Client: A phenylalanine stands out from a helix at the site I'm interested in. The target is a polymerase nucleotidyl transferase domain-containing protein from Bacteroidota, and the design is a 70-residue minibinder.

Target sequence: MMKLIEDKLNDIIVLCKVHQVKSIALFGSTAKDTMHENSDIDFLVQFSDKIEVLDYADNYFSLLEKLEKLMGKKIDLVSRKSLKNPVLIEEIDRSKVDLYAA

Starting binder: NLRNRMRYEMLKRYLNFLRELRDTGKLHHVGDLVKHIAEIVERYKEEGGLSEEVEEVMEEIEEILEEYYQ

Backbone model:
């Protein structure tokens, strides 16, 4: 598991609260602790169910930019609700590392 | 009129978001956002009363949506 994530966890939580995030987790290689030094960080995000479309769009890009700055790494920020493949969804739900839930 | 002006400004923001998502390869990362935008565009088409400038922005949006759904 990444010391970097742990060191930044409080800052990540503050960013989530400001951006109307309902939940955020690590997934993919990041969650499985197979990350190399040059690996991207994969975040699975779900925004508030009540979020308006323009706020969603603004918050998605703002959160992405701020996470990249905070972590010093390229971020893949993926909406949980955008996942469609049920086999992939089950694998992600089994292996993800939850960081914050509102 | 005010209604068409507000629609135009909102649709222009949607278009800018979709362009950035497409240009960075992230359309599928936020498919639920893309779907919501598509639903709004379809609702405006059904309601009618659109100015020419609103229709033009909607056509540009639909071109990007076509890429996502195909």
């Amino acid at each position: 598991m990444m010391k970097l994530i742990e060191d930044k966890l409080n800052d990540i939580i503050v960013l989530c609260k400001v951006h109307q995030v309902k939940s955020i987790a690590l997934f993919g290689s990041t969650a499985k602790d197979t990350m190399h030094e040059n690996s991207d960080i994969d975040f699975l995000v779900q925004f508030s169910d009540k979020i308006e479309v323009l706020d969603y769009a603004d918050n998605y890009f703002s959160l992405l930019e701020k996470l990249e700055k905070l972590m010093g790494k390229k971020i893949d920020l993926v909406s949980r609700k955008s996942l469609k493949n049920p086999v992939l969804i089950e694998e992600i739900d089994r292996s993800k590392v939850d960081l914050y839930a509102a | 009129n005010l209604r068409n002006r507000m629609r135009y400004e909102m649709l222009k923001r949607y278009l800018n978001f979709l362009r950035e998502l497409r240009d960075t390869g992230k359309l599928h990362h936020v498919g639920d956002l893309v779907k919501h935008i598509a639903e709004i565009v379809e609702r405006y088409k059904e309601e009618g009363g659109l100015s020419e400038e609103v229709e033009e922005v909607m056509e540009e949006i639909e071109e990007i949506l076509e890429e996502y759904y195909q």

Consultant: That is the target's F61. Binder helix 1 lies across it and reaches along to target V53 and L54. Binder helix 2 covers target Y56 and Y60 and meets the strand leading to S79, along with K81 and S82 just beyond. All the structures and binding effects discussed here are computed, not measured. Each trial modifies the incumbent, the best design so far, and is compared with it.

Client: What does K35->E do in binder helix 2?

Consultant: Predicted affinity is much higher, and this variant becomes the incumbent. The lysine has no stable partner, whereas the glutamate forms a salt bridge with K84 in a target loop. Reversing the charge probably turns an unfavorable pairing into an attractive one. Elsewhere, binder F17, K26 and V30 gain contact with target L54, Y60 and Y56, respectively.

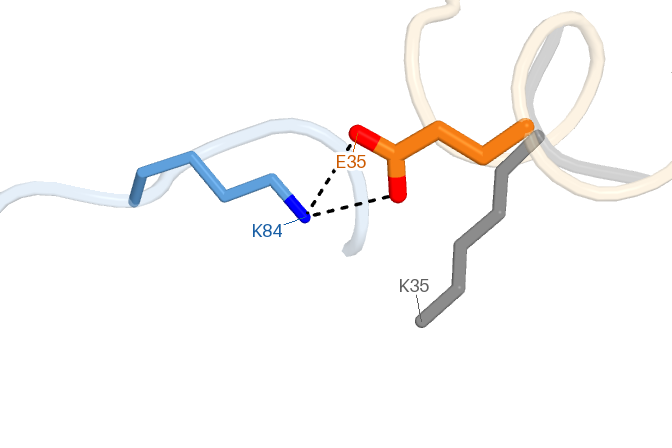
K35->E beside target K84, with the old side chain in gray, the new one in orange and target residues in blue. In every panel, a dashed line is a polar contact in that particular model; the text follows the consensus of the predictions, so the two can differ.

Client: And K26->R, in the same helix?

Consultant: It gives higher predicted affinity and is carried forward. The lysine rests against target Y60 and L64. Arginine keeps the L64 contact and donates a hydrogen bond to the backbone of target I75. Both side chains are positive, so the gain likely comes from the reach and geometry of the guanidinium group.

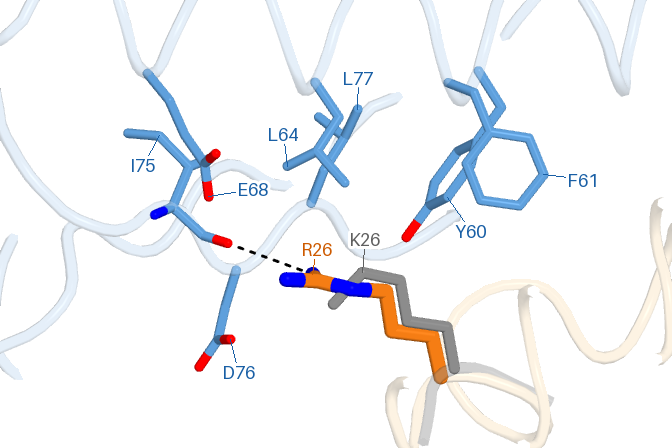
K26->R among target residues including Y60, L64, E68 and I75.

Client: How does R26->V compare?

Consultant: Predicted affinity is lower, so arginine stays. Valine only grazes target Y60, losing both the L64 contact and the bond to I75. It appears too short to span the gap, and its side chain cannot donate a hydrogen bond. Binder I40 also loses touch with target V53.

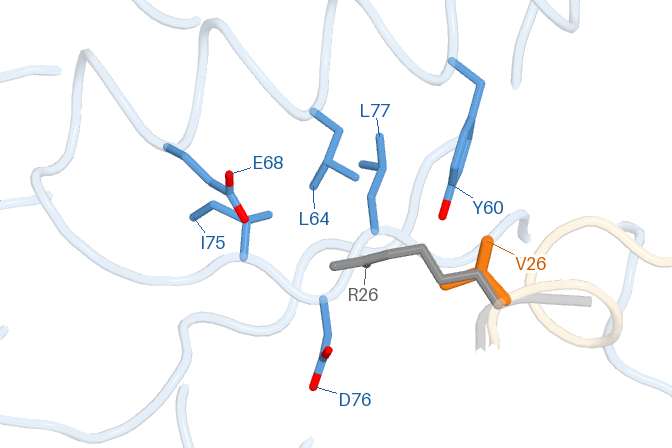
R26->V with target Y60, L64, E68 and the strand from I75 to L77.

Client: What about R26->F?

Consultant: That leaves predicted affinity much lower. Phenylalanine reaches target L64 but offers nothing to the I75 backbone, and binder V30 separates from target Y56. Hydrophobic contact alone seems a poor replacement for arginine. A rigid ring may be awkward here, though the contacts don't establish why the penalty exceeds valine's.

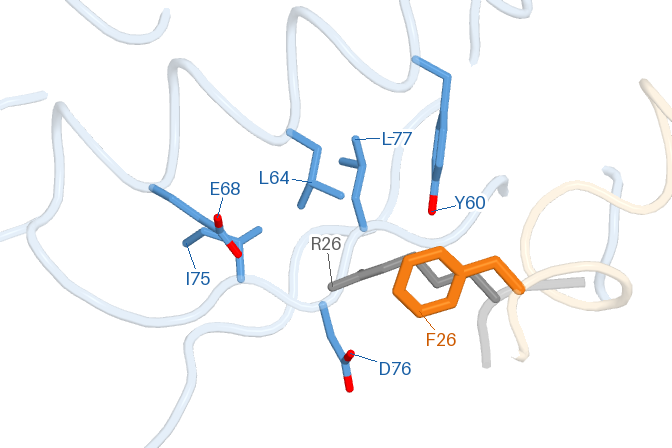
R26->F near target Y60, L64, E68 and I75.

Client: Further along helix 2, what happens with L33->F?

Consultant: The variant has much lower predicted affinity. Leucine sits against target Y56 and A57, and phenylalanine keeps both while adding V53. However, neighboring binder D32 loses its hydrogen bond and packing with target Y56, and binder F17 trades target L54 for Y60. The larger ring probably disturbs the fit around it, so an added contact can come at a net cost.

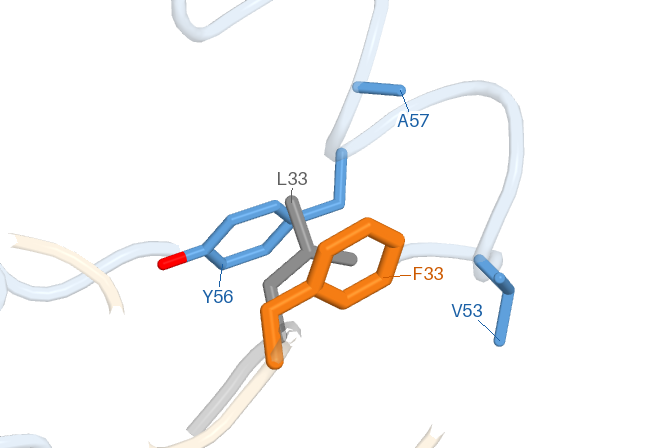
L33->F with target V53, Y56 and A57.

Client: And its neighbor, with D32->W?

Consultant: Here too, predicted affinity is much lower. Aspartate hydrogen-bonds to target Y56 and S79 while lying against Y56 and K81. Tryptophan preserves the packing but gives up those bonds. New interactions appear, including a backbone hydrogen bond to target S82 and a salt bridge from binder R26 to target E68, yet they apparently cannot replace a compact, well-placed carboxylate.

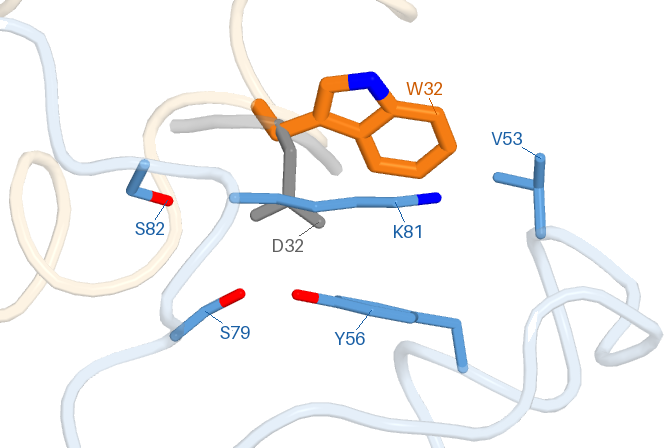
D32->W with target V53, Y56, S79, K81 and S82.

Client: What is the effect of G31->A, also in helix 2?

Consultant: Lower predicted affinity. Glycine just brushes target S82, while alanine rests against it and makes a backbone hydrogen bond. Binder I40 loses its contact with target V53, but the contacts don't clearly explain the decline. Possibly even a methyl group alters how the helix seats.

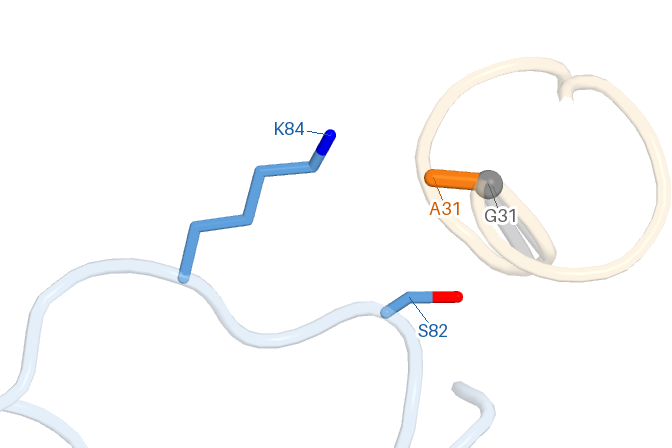
G31->A beside target S82 and K84.

Client: Over in helix 1, how does E20->A fare?

Consultant: Predicted affinity is about the same, and the incumbent stays. Alanine touches target F61 as glutamate does, suggesting that the carboxylate contributes little. The contact between binder I40 and target V53 disappears here too, so that loss alone is a weak explanation for other declines.

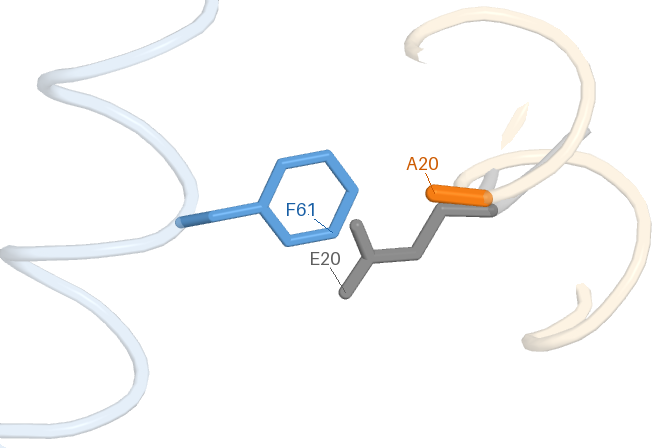
E20->A next to target F61.

Client: What about the helix 2 pair D32->P/E35->I?

Consultant: Together they give much lower predicted affinity. The binder cannot be placed reliably, so its new contacts are unknown. The substitutions remove the carboxylates that engage target Y56, S79 and K84, and proline can disrupt a helix because it lacks a backbone NH. This trial cannot divide the blame between them.

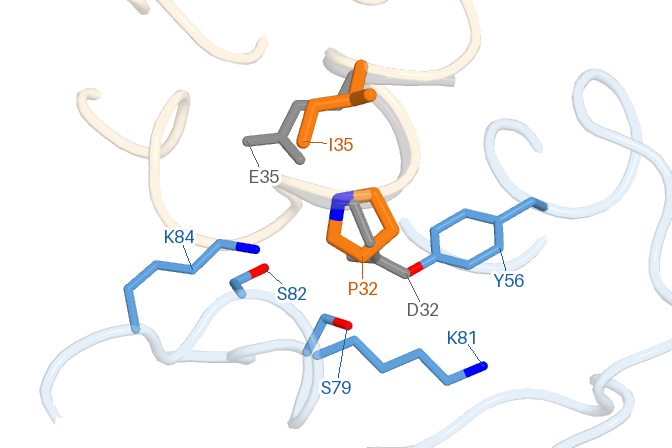
D32->P/E35->I with target Y56, S79, K81, S82 and K84.

Client: What does L21->S do in helix 1?

Consultant: Predicted affinity ends up much lower. Leucine lies against target Y60 and F61, whereas serine makes no lasting contact and the binder shifts. Binder R13 loses target L54 and its salt bridge with D58, binder Y14 leaves target V53, and both move onto F61. A small polar side chain seems ill suited to this aromatic patch.

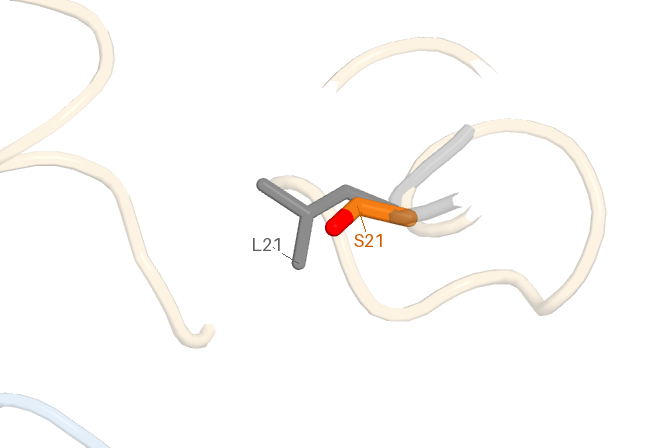
L21->S, with the old binder laid onto the new pose and no target residue near enough to draw.

Client: And F17->Q, a turn earlier?

Consultant: Predicted affinity is lower with glutamine. The phenylalanine spans target L54, A57 and F61, but glutamine retains only F61. Binder Y14 also leaves target V53 and L54 for A57 and D58. The likely cost is poorer coverage of a hydrophobic surface, which a new hydrogen bond from Y14 to D58 does not repay.

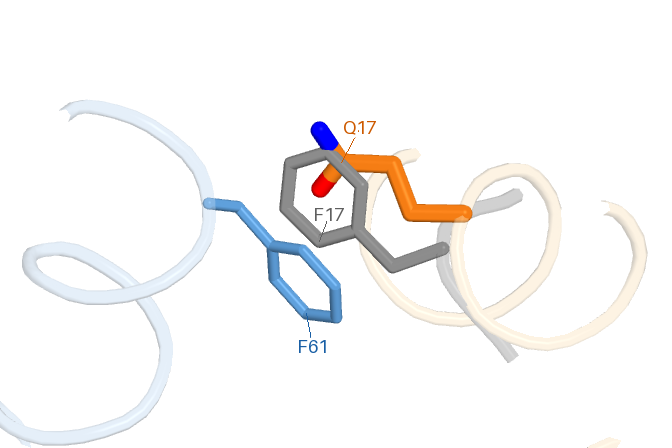
F17->Q beside target F61, with the old binder laid onto the new pose.

Client: Back in helix 2, how does E35->Q compare?

Consultant: It has lower predicted affinity, so glutamate stays. Glutamine is nearly the same size but neutral, and the salt bridge to target K84 dwindles to a glancing contact. That supports the idea that the negative charge itself helps, beyond any benefit from removing the original lysine.

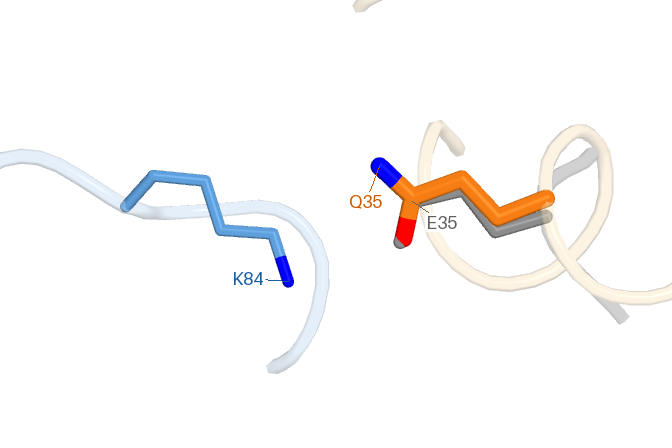
E35->Q beside target K84.

Client: What comes of E20->R/L21->A in helix 1?

Consultant: Predicted affinity is higher, and both substitutions join the incumbent. Arginine keeps position 20 against target F61 and adds a salt bridge to target E65. Alanine still touches F61 but gives up leucine's contact with target Y60. Binder F17 and V30 also lose target L54 and Y56, respectively. The new charge pair may outweigh the lost packing, and nonpolar, helix-friendly alanine may be tolerated where serine is not. Neither substitution appears alone, however, so the credit belongs to the pair.

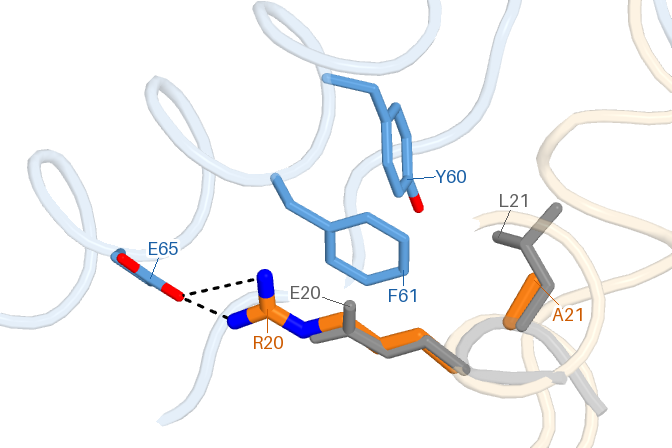
E20->R/L21->A with target Y60, F61 and E65.

Client: On that background, what does R26->S do?

Consultant: It sends predicted affinity much lower. In this incumbent, the helix 2 arginine touches target L64, bonds to the I75 backbone and forms a salt bridge with E68. Serine does none of this and merely skims target Y60 and F61. Taken with valine and phenylalanine, it suggests that the position needs both length and a hydrogen-bonding tip.

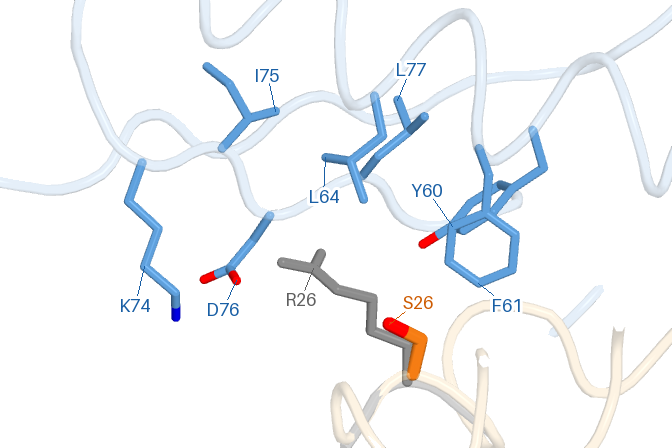
R26->S among target residues including Y60, F61, L64 and I75.

Client: And A21->W/V30->L, across both helices?

Consultant: Predicted affinity is much lower, with no dependable placement of the binder. In the incumbent, A21 meets target F61 and V30 meets target Y60. Enlarging both may overcrowd these adjacent rings, but there are no reliable new contacts to confirm that or to single out either substitution.

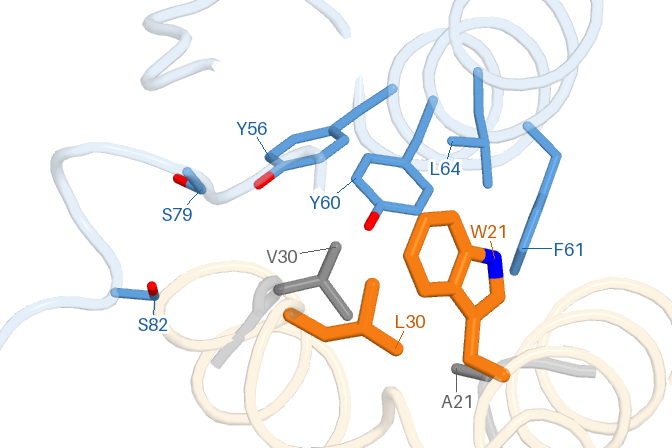
A21->W/V30->L laid onto the earlier design's pose, with target residues including Y56, Y60, F61 and L64.

Client: How does Y14->L fare in helix 1?

Consultant: Leucine gives higher predicted affinity and enters the incumbent. Both side chains contact target V53 and L54, while elsewhere binder R26 gains target F61. An aliphatic side chain may fit this aliphatic patch better than a bulky phenol does, although the unchanged partners leave the reason uncertain.

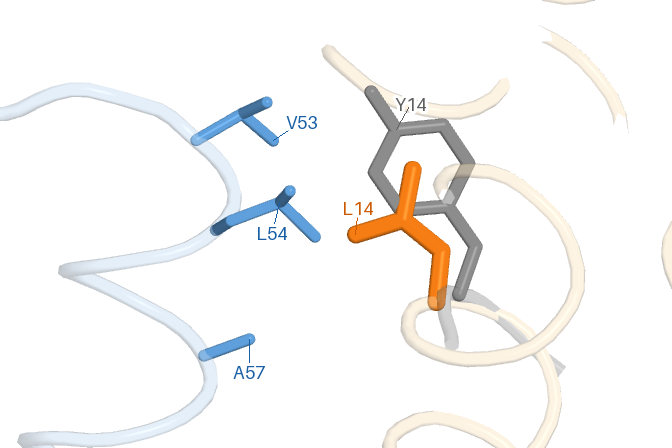
Y14->L with target V53, L54 and A57.

Client: What about M10->L, a turn before it?

Consultant: Predicted affinity is essentially unchanged, so methionine remains. Either residue rests against target L54, and the position seems to accept both of these similarly sized hydrophobic side chains.

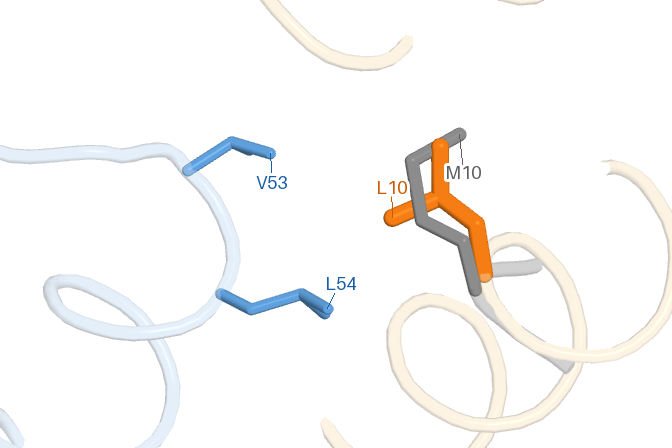
M10->L near target V53 and L54.

Client: And R20->K?

Consultant: Predicted affinity holds about level, and the incumbent keeps arginine. Lysine preserves the contact with target F61 and the salt bridge to E65. A long positive side chain appears sufficient here, whereas binder position 26 distinguishes between the same two amino acids.

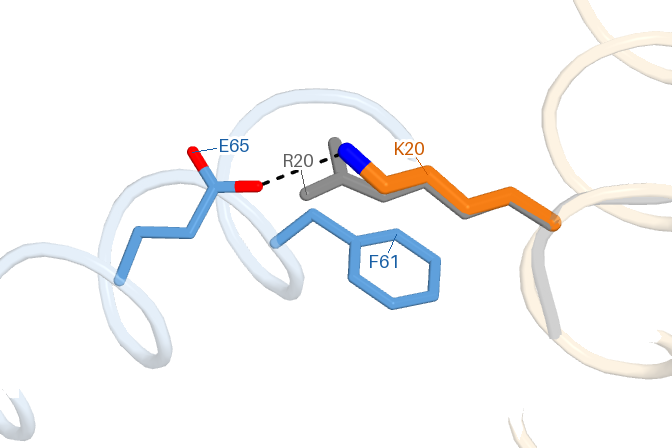
R20->K with target F61 and E65.

Client: What does E60->Q do in binder helix 3?

Consultant: There is little change in predicted affinity, and the substitution is not kept. Neither side chain has a stable contact with the target. The same exchange is costly at binder position 35, presumably because that charge has a partner across the interface.

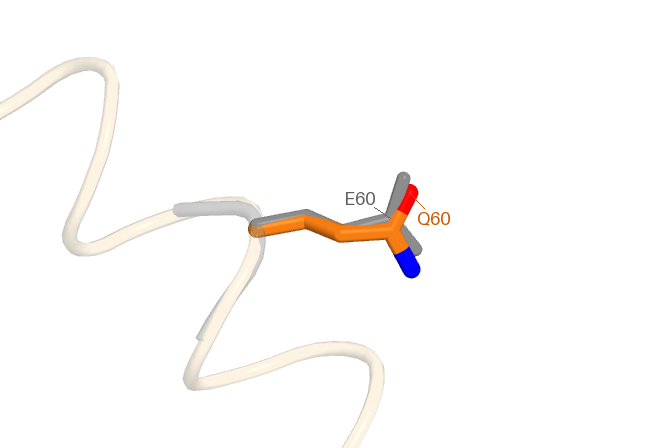
E60->Q, with no target residue near enough to draw.

Client: Which design is best overall?

Consultant: The one carrying Y14->L/E20->R/L21->A/K26->R/K35->E. Its predicted affinity is much higher than the starting binder's, and its interface is modelled with confidence.

Final binder: NLRNRMRYEMLKRLLNFLRRARDTGRLHHVGDLVEHIAEIVERYKEEGGLSEEVEEVMEEIEEILEEYYQ

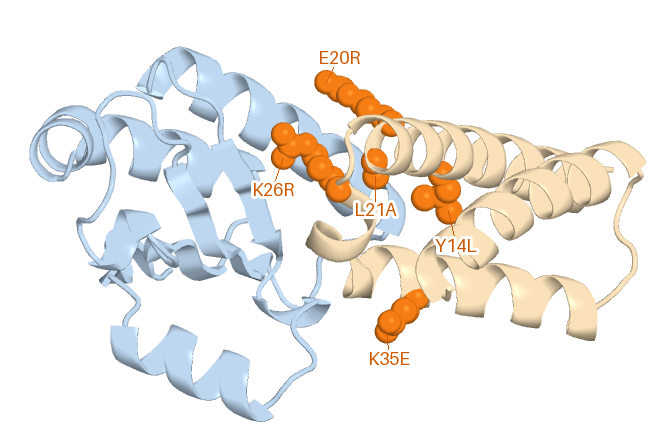
The whole final complex, with the target in pale blue, the binder in pale orange and side chains that differ from the start as orange spheres.

Client: So what does this target want from a binder?

Consultant: The predictions favor a closely fitted hydrophobic center bordered by specific polar partners. On binder helix 1, that means methionine or leucine at 10 against target L54, leucine at 14 against V53 and L54, and phenylalanine at 17 over A57, Y60 and F61. Arginine or lysine at 20 reaches target E65 and is favored in combination with alanine at 21.

On helix 2, they favor arginine at 26 for the target's I75 backbone, aspartate at 32 for Y56 and S79, and glutamate at 35 for K84. Binder V30 and L33 supply modestly sized hydrophobic side chains, and glycine is preferred to alanine at 31. Binder H29 makes backbone hydrogen bonds to target S79 and S82, though no trial tests it.

The predictions argue against serine at 21 or glutamine at 17, aromatic bulk at 26, 32 or 33, a short side chain at 26, and losing the negative charge at 35. They also disfavor enlarging 21 and 30 together, or pairing proline at 32 with isoleucine at 35.